User: What surface of the target does this binder cover? The target is cytosine deaminase from Neptunomonas, and the binder is a 66-residue minibinder.

Target: MEFDELIKLVKEYQINPQFRDEEAGFRCCELALAALQSGNYGVGAVLLDADGQVLVEEKNVVFSTQFCSSAHAEMRVLDQYEAYFIKEHPPALLKLVVSLEPCPMCLSRILLSGIGVVKYLVEDAAGGMVSHMSRMPPAWQNLASLQSFYHAHVSSELRQLAKKLSQHNLVYLRAALLQQRGSDA

Starting binder: SKNILSLEEQFKILDKNLDPEYAEAYKKILKYLLENEGPEASMKFFILVFKYHDKKVYKYLIKIYQ

Computed backbone of the complex, before any changes:
Amino acid sequence: MEFDELIKLVKEYQINPQFRDEEAGFRCCELALAALQSGNYGVGAVLLDADGQVLVEEKNVVFSTQFCSSAHAEMRVLDQYEAYFIKEHPPALLKLVVSLEPCPMCLSRILLSGIGVVKYLVEDAAGGMVSHMSRMPPAWQNLASLQSFYHAHVSSELRQLAKKLSQHNLVYLRAALLQQRGSDA
Amino acid sequence: SKNILSLEEQFKILDKNLDPEYAEAYKKILKYLLENEGPEASMKFFILVFKYHDKKVYKYLIKIYQ
């Protein structure tokens, strides 16, 4: 799919209000598009308070101004939350929505954070870790037992949009990661 | 004197007033607190939930807890 077509799909997308997570999920998709436009993986994340208001929103910026291997959307959301909101917003009362299933690094960070409800739009067969939670060491599984992980309640149209965003330019981005590590000498 | 709701009563109020995803998440924490910290810790967290989710339920729970 051409990038211009993907931009058009996001800009023309119609929210389906029948789905509880549709608005938060679409915001993740807008952030994912912005990440792609800046040369990063197409992933976005939002953190919601108990009233459903967005406290923090972030996108992947691994390849932005300076390479930062940890600068995934989820990591940046939790950095902002812990820096500016944690004293007034208990983590157990919050909901994190991510456009793509968290990887092992981000899942580990989410488990340490204690965010009560975690939702993602698209499974990631190649890199996601939530579907493999039972492979985490016992201490990490104990943390997970106090949190809840769900597929986001979104329309099939939005789920497919998030999938397209997460898969766009992926071969190039993976090569860029290897080059940054010096593996492509 | 403090009136502490049982887990069963807490769960009924959660199911009545919150979206299922929140209700199920909080049930895990309430059970943990009761088993490891005691009924007062469980009740305090239960009240905290409604301080953030529903001010009317919060006010009711504060009156009961007194």

Reply: The binder's second and third helices cover several strands and their neighbouring loops and helices. This target surface includes a basic cluster (Arg20, Lys95, Lys119), a nonpolar patch (Pro90, Ala92, Leu93) and the stretch from Leu146 to Tyr150. Every structure and outcome here is predicted, and none is measured.

User: How does E21M/F45S fare?

Reply: Binder Glu21 forms salt bridges with the basic cluster, rests against target Lys119 and Tyr150, shares a backbone hydrogen bond with Tyr150, and lies near the like-charged target Asp21. Binder Phe45 covers target Ala92 and Leu93. Predicted affinity is far lower, with no reliable binding arrangement. Lost charge pairing, lost packing or both could be responsible.

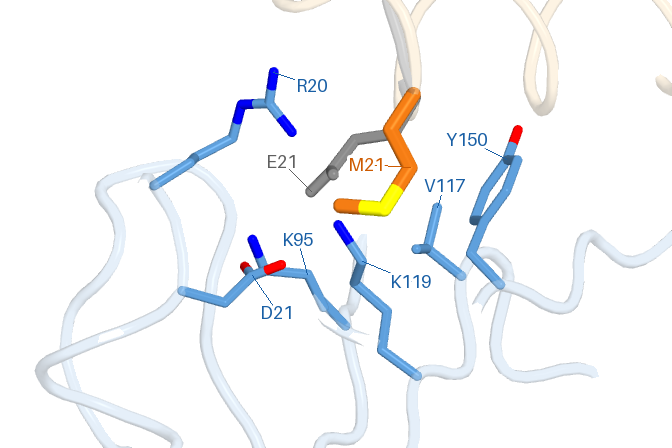
E21M is overlaid on the template's pose near target Arg20, Lys95 and Lys119, with the old side chain gray, the new one orange and target residues blue. These views use one predicted model apiece and draw its polar contacts as dashes; the description keeps to bonds found in a majority of the models.

User: What about E21L alone?

Reply: This mutation replaces only the salt-bridging glutamate in the second helix. The candidate has far lower predicted affinity and cannot be placed with confidence. Leucine has no charge to offer the basic cluster, which is the likely cause.

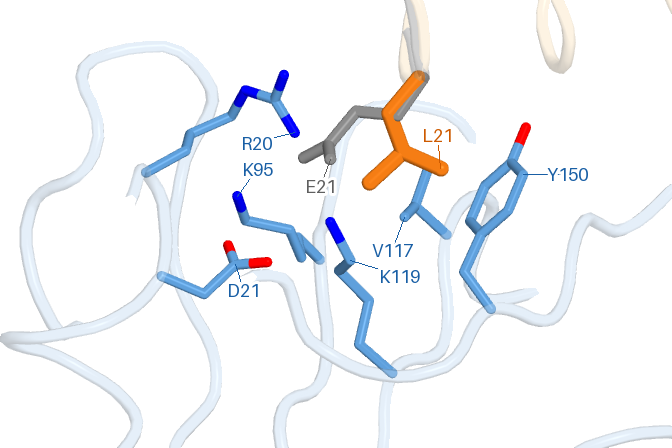
E21L is overlaid on the template's pose beside target Arg20, Lys95, Lys119 and Tyr150.

User: What does D19Y/L33K do?

Reply: Binder Asp19, in a loop, grazes target Arg20, while binder Leu33 has no lasting target contact. Predicted affinity is higher, and this becomes the template. Tyr19 lies against Arg20, and Lys33 also lacks a steady contact. The ring's packing may help, but neither mutation is tested alone.

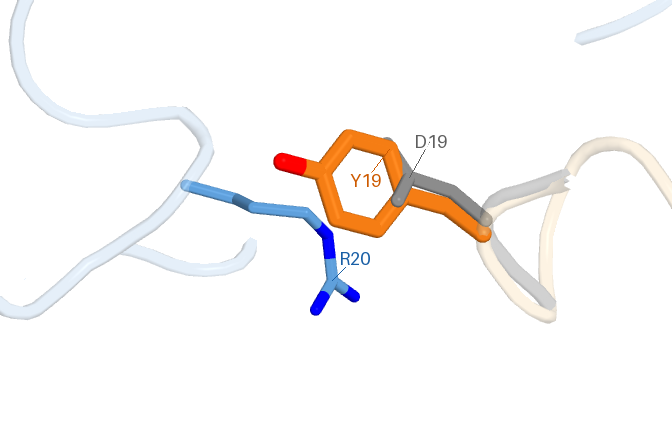
D19Y is shown with target Arg20.

User: And E21Y/L48I?

Reply: Binder Glu21 pairs with the basic cluster, and binder Leu48 touches target Leu93. Affinity is predicted to be far lower than the new template's, and the placement is uncertain. Losing the charge plausibly matters again, though Ile48 may contribute.

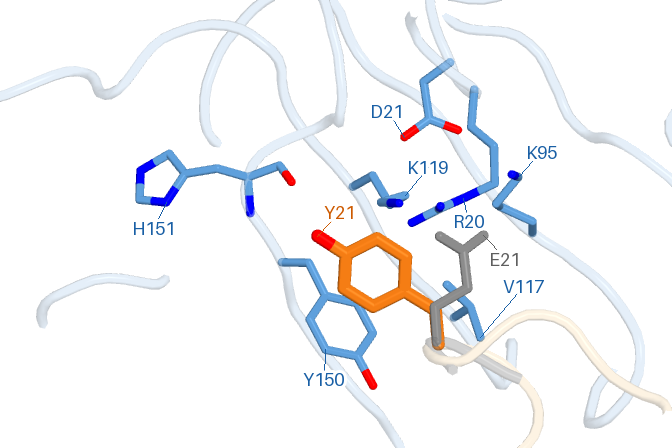
E21Y is superimposed on the template's pose near target Arg20, Lys119 and Tyr150.

User: What happens with Y19W/E21K?

Reply: Binder Tyr19 leans on target Arg20, one of Glu21's salt-bridge partners. The pair gives far lower predicted affinity and no dependable complex. The basic cluster would probably repel Lys21, while the tryptophan's own effect is unknown.

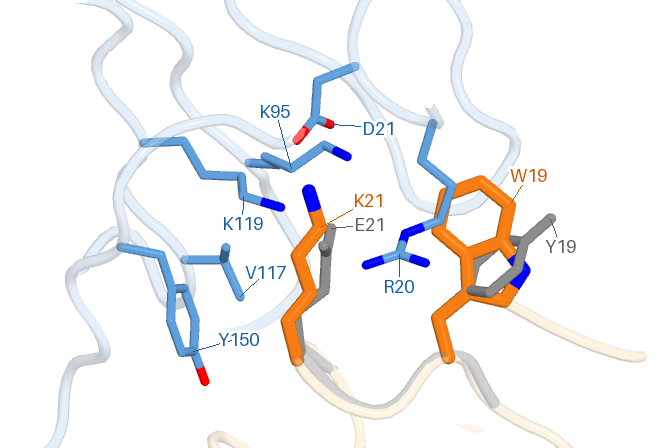
Y19W/E21K is overlaid on the template's pose beside target Arg20, Lys95 and Lys119.

User: How about Y52V/H53F, in the third helix?

Reply: Binder Tyr52 hydrogen-bonds to the backbone of target Glu88 and sits against Pro90 and Leu93. Binder His53 touches target Ala50. Predicted affinity is far lower, and the new contacts are unresolved. Valine lacks both the reach and the hydroxyl of tyrosine, a possible cause that cannot be separated from H53F.

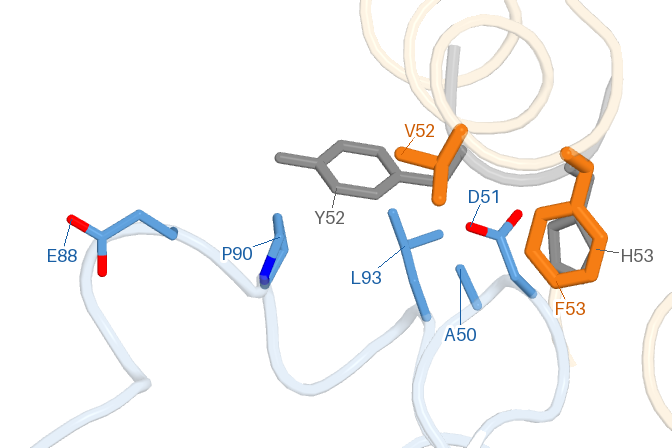
Y52V/H53F is shown with target Ala50, Glu88, Pro90 and Leu93.

User: What does K28L change?

Reply: Binder Lys28, in the second helix, hydrogen-bonds to target Ser148 and the backbone of Gln147. With leucine, predicted affinity is far lower, and the binder has no well-defined position. A hydrocarbon side chain cannot make those bonds, which likely explains the loss.

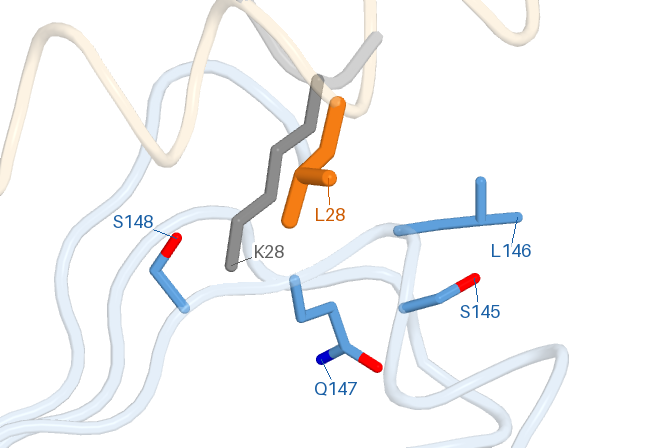
K28L appears beside target Gln147 and Ser148.

User: And I29L/Y52H?

Reply: Binder Ile29 brushes target Ala92 and Leu146, while Tyr52 links the binder to Glu88 and the nonpolar patch. This candidate is far lower in predicted affinity, with no trustworthy geometry. Histidine may be too short to reach the Glu88 backbone, but the altered shape at position 29 could also matter.

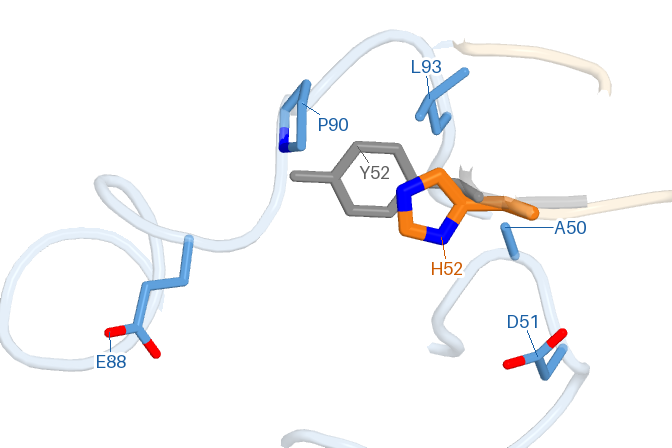
Y52H is shown with target Glu88, Pro90 and Leu93.

User: What about K28T?

Reply: A small polar residue replaces the lysine that bonds to target Gln147 and Ser148. Predicted affinity is far lower, and no clear binding mode emerges. Threonine can form hydrogen bonds, so this result and K28L together suggest that lysine's length or charge matters.

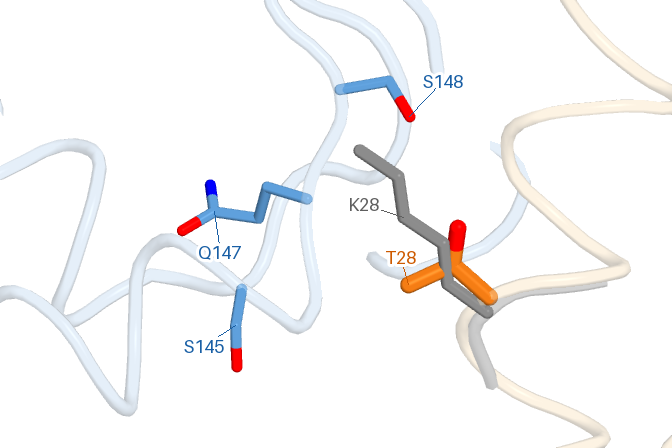
K28T appears with target Ser145, Gln147 and Ser148.

User: How does A25H do?

Reply: Binder Ala25, in the second helix, only skims target Gly116, Val117, Ser148 and Tyr150. Predicted affinity is lower. His25 hydrogen-bonds to target Ser148 and the backbones of Ala92 and Gly116, and presses against Gly116, Val117, Gln147 and Ser148. However, binder Phe45 loses its contact with target Leu93. The bulky ring may shift the binder, gaining local contacts at the expense of packing elsewhere.

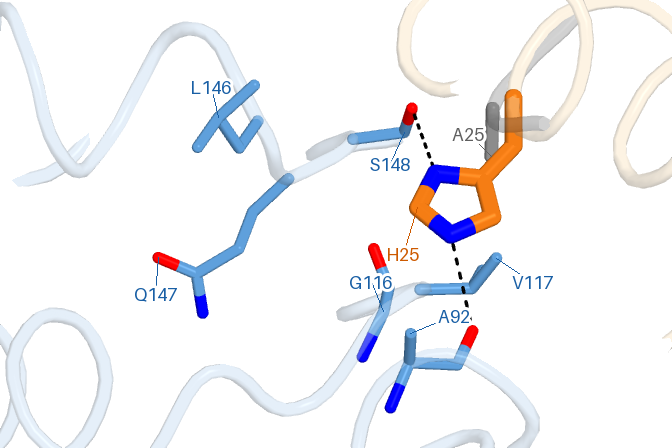
A25H is shown among target Ala92, Gly116, Val117, Gln147 and Ser148.

User: What comes of E24F/I29Y?

Reply: Binder Glu24 has only glancing contact with target Tyr150, as does binder Ile29 with target Ala92 and Leu146. The two aromatics leave predicted affinity far lower and the interface undetermined. Crowding is possible, but the contacts do not explain the drop.

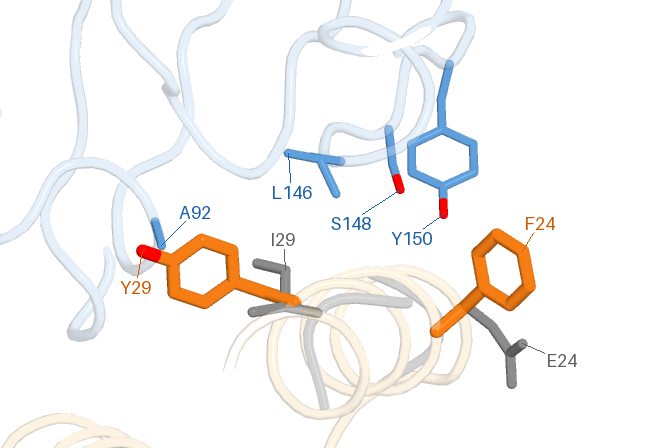
E24F/I29Y appears with target Ala92, Leu146 and Tyr150.

User: And K28N/I29W?

Reply: Binder Lys28 bonds to target Gln147 and Ser148, next to Ile29's light contacts. Affinity is predicted to be far lower. Asn28 hydrogen-bonds to the backbone of target Ser145, while Trp29 covers target Ala92 and Leu146 and bonds to the latter's backbone. Binder Glu24 gains a hydrogen bond to target Tyr150, but binder Glu21 loses its Lys95 salt bridge and its backbone bond with Tyr150. Binder Tyr52 trades target Pro90 for Ala50. The pair seems to pull the interface out of alignment.

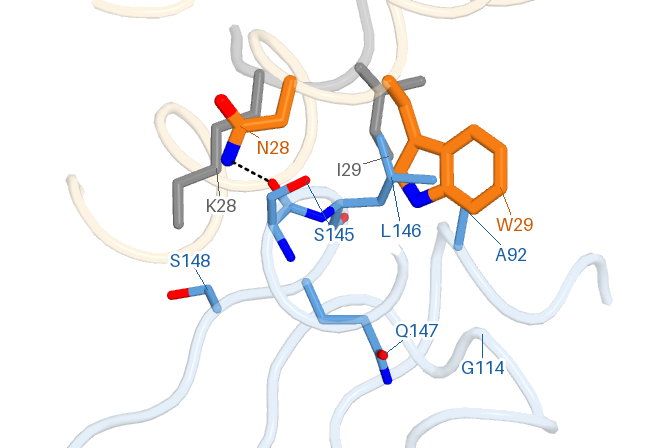
K28N/I29W is shown with target Ala92, Ser145, Leu146 and Gln147.

User: What about E21R/F45S?

Reply: Binder Glu21 faces the basic cluster, and Phe45 meets the nonpolar patch. Predicted affinity comes out far lower, without a credible placement. Arginine probably repels the cluster and serine offers little packing, though their shares are unknown.

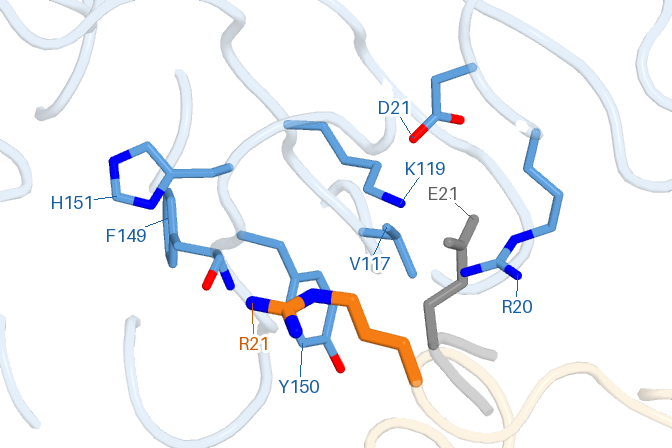
E21R is overlaid on the template's pose near target Arg20, Lys119 and Tyr150.

User: How does Y19D/E21D fare?

Reply: Binder Tyr19 rests on target Arg20, and binder Glu21 pairs with the basic cluster. Predicted affinity is higher, making this the template, with Lys33 retained. The restored Asp19 lies against Arg20. Binder Asp21 keeps the salt bridges to target Arg20 and Lys119 and the Tyr150 contacts, and remains near target Asp21. The Lys95 bridge goes, but binder Tyr22 now packs against that lysine. A shorter acid may fit more snugly while preserving the charge, although neither mutation is isolated.

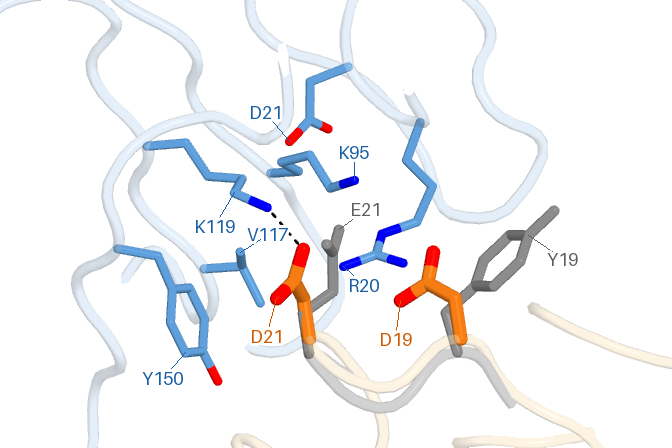
Y19D/E21D appears with target Arg20, Lys95, Lys119 and Tyr150.

User: What does Y52F/H53M do?

Reply: Binder Tyr52 bonds to target Glu88 and covers Pro90 and Leu93, while binder His53 meets target Ala50. The candidate shows far lower predicted affinity, and its contacts are uncertain. Phenylalanine keeps the ring, so the missing hydroxyl is a suspect, but so is the loss of histidine.

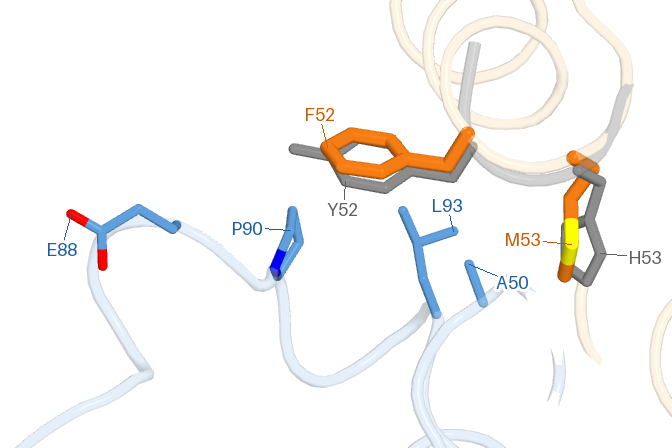
Y52F/H53M is shown with target Ala50, Glu88, Pro90 and Leu93.

User: And D21E/I29K?

Reply: Binder Asp21 pairs with target Arg20 and Lys119, and binder Ile29 lightly touches target Ala92 and Leu146. Predicted affinity is far lower, with no settled arrangement. Earlier templates carry glutamate, so suspicion falls on placing a charged lysine beside nonpolar residues, though that remains an inference.

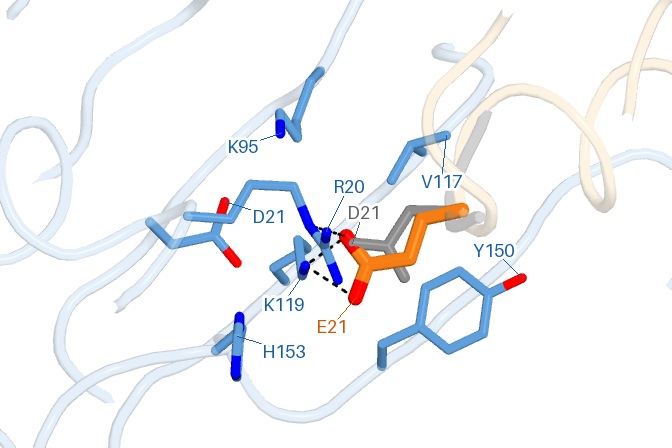
D21E appears beside target Arg20, Lys95, Lys119 and Tyr150.

User: What about I29A alone?

Reply: This trims the side chain that grazes target Ala92 and Leu146. The result is far lower predicted affinity and no reliable placement. Such light contacts hardly explain it, so isoleucine may also support the packing of the binder's own helices.

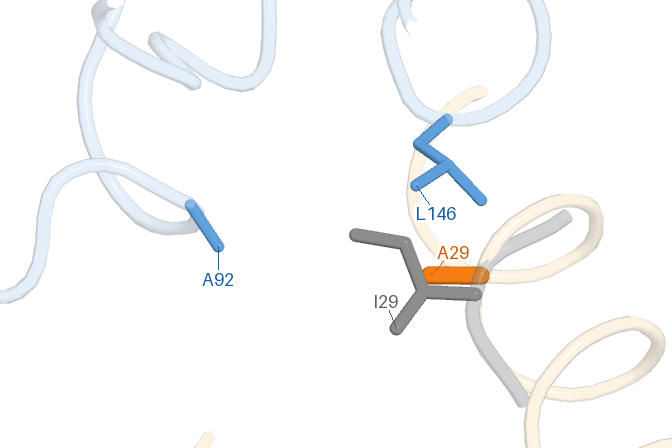
I29A is shown with target Ala92 and Leu146.

User: How does A25V do?

Reply: Binder Ala25 just reaches target Gly116, Val117, Ser148 and Tyr150. With valine, predicted affinity is higher, and this becomes the template. Val25 nestles against target Gly116, Gln147 and Ser148, and binder Asp19 gains a salt bridge to target Arg20. Valine probably fills a space that alanine leaves open and histidine overfills.

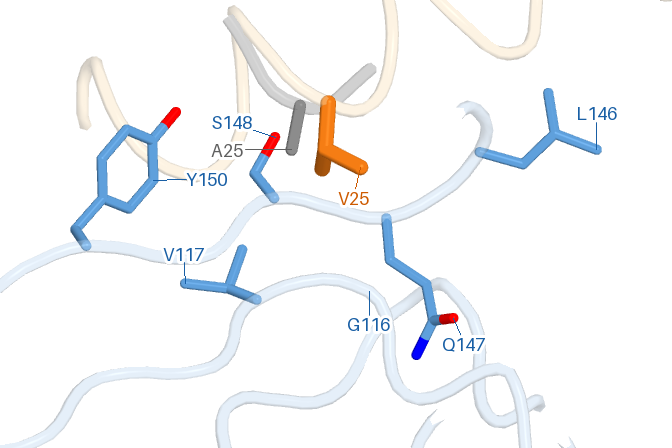
A25V appears among target Gly116, Val117, Gln147 and Ser148.

User: Which design is best overall?

Reply: It is this template, which carries E21D/A25V/L33K and has far higher predicted affinity than the starting binder.

Final binder: SKNILSLEEQFKILDKNLDPDYAEVYKKILKYKLENEGPEASMKFFILVFKYHDKKVYKYLIKIYQ

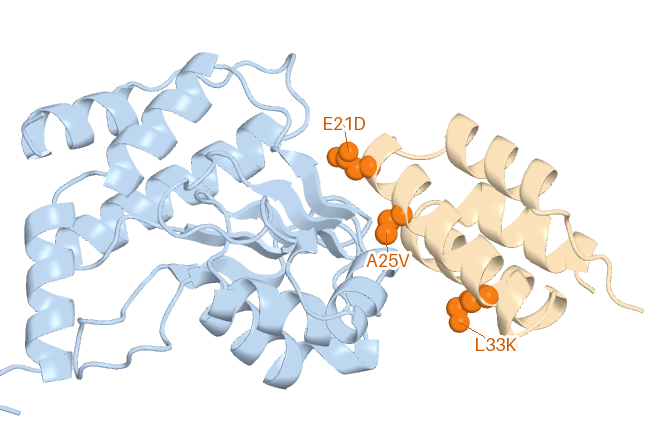
The final complex shows the target in pale blue, the binder in pale orange and the side chains that differ from the start as orange spheres.

User: What does this target want from a binder?

Reply: The predictions favor an acid at binder position 21, facing target Arg20 and Lys119, with binder Asp19 also pairing with Arg20. They favor a compact nonpolar residue such as valine at 25, lysine at 28 to reach target Gln147 and Ser148, and isoleucine at 29 beside target Leu146.

The favored design also keeps its rings. Binder Tyr26, Phe45 and Tyr52 cover the patch around target Leu93, with Tyr52 bonding to the Glu88 backbone. Binder Tyr22, Tyr32 and His53 meet target Val117, Leu146 and Ala50, respectively. Binder Lys33 has no demonstrated role at the interface.

The predictions disfavor neutral or positive residues at 21, histidine at 25, shorter uncharged residues at 28 and alanine at 29. Other replacements at 29, and those at 45, 48, 52 and 53, also accompany lower predicted affinity, but that evidence comes only from paired mutations.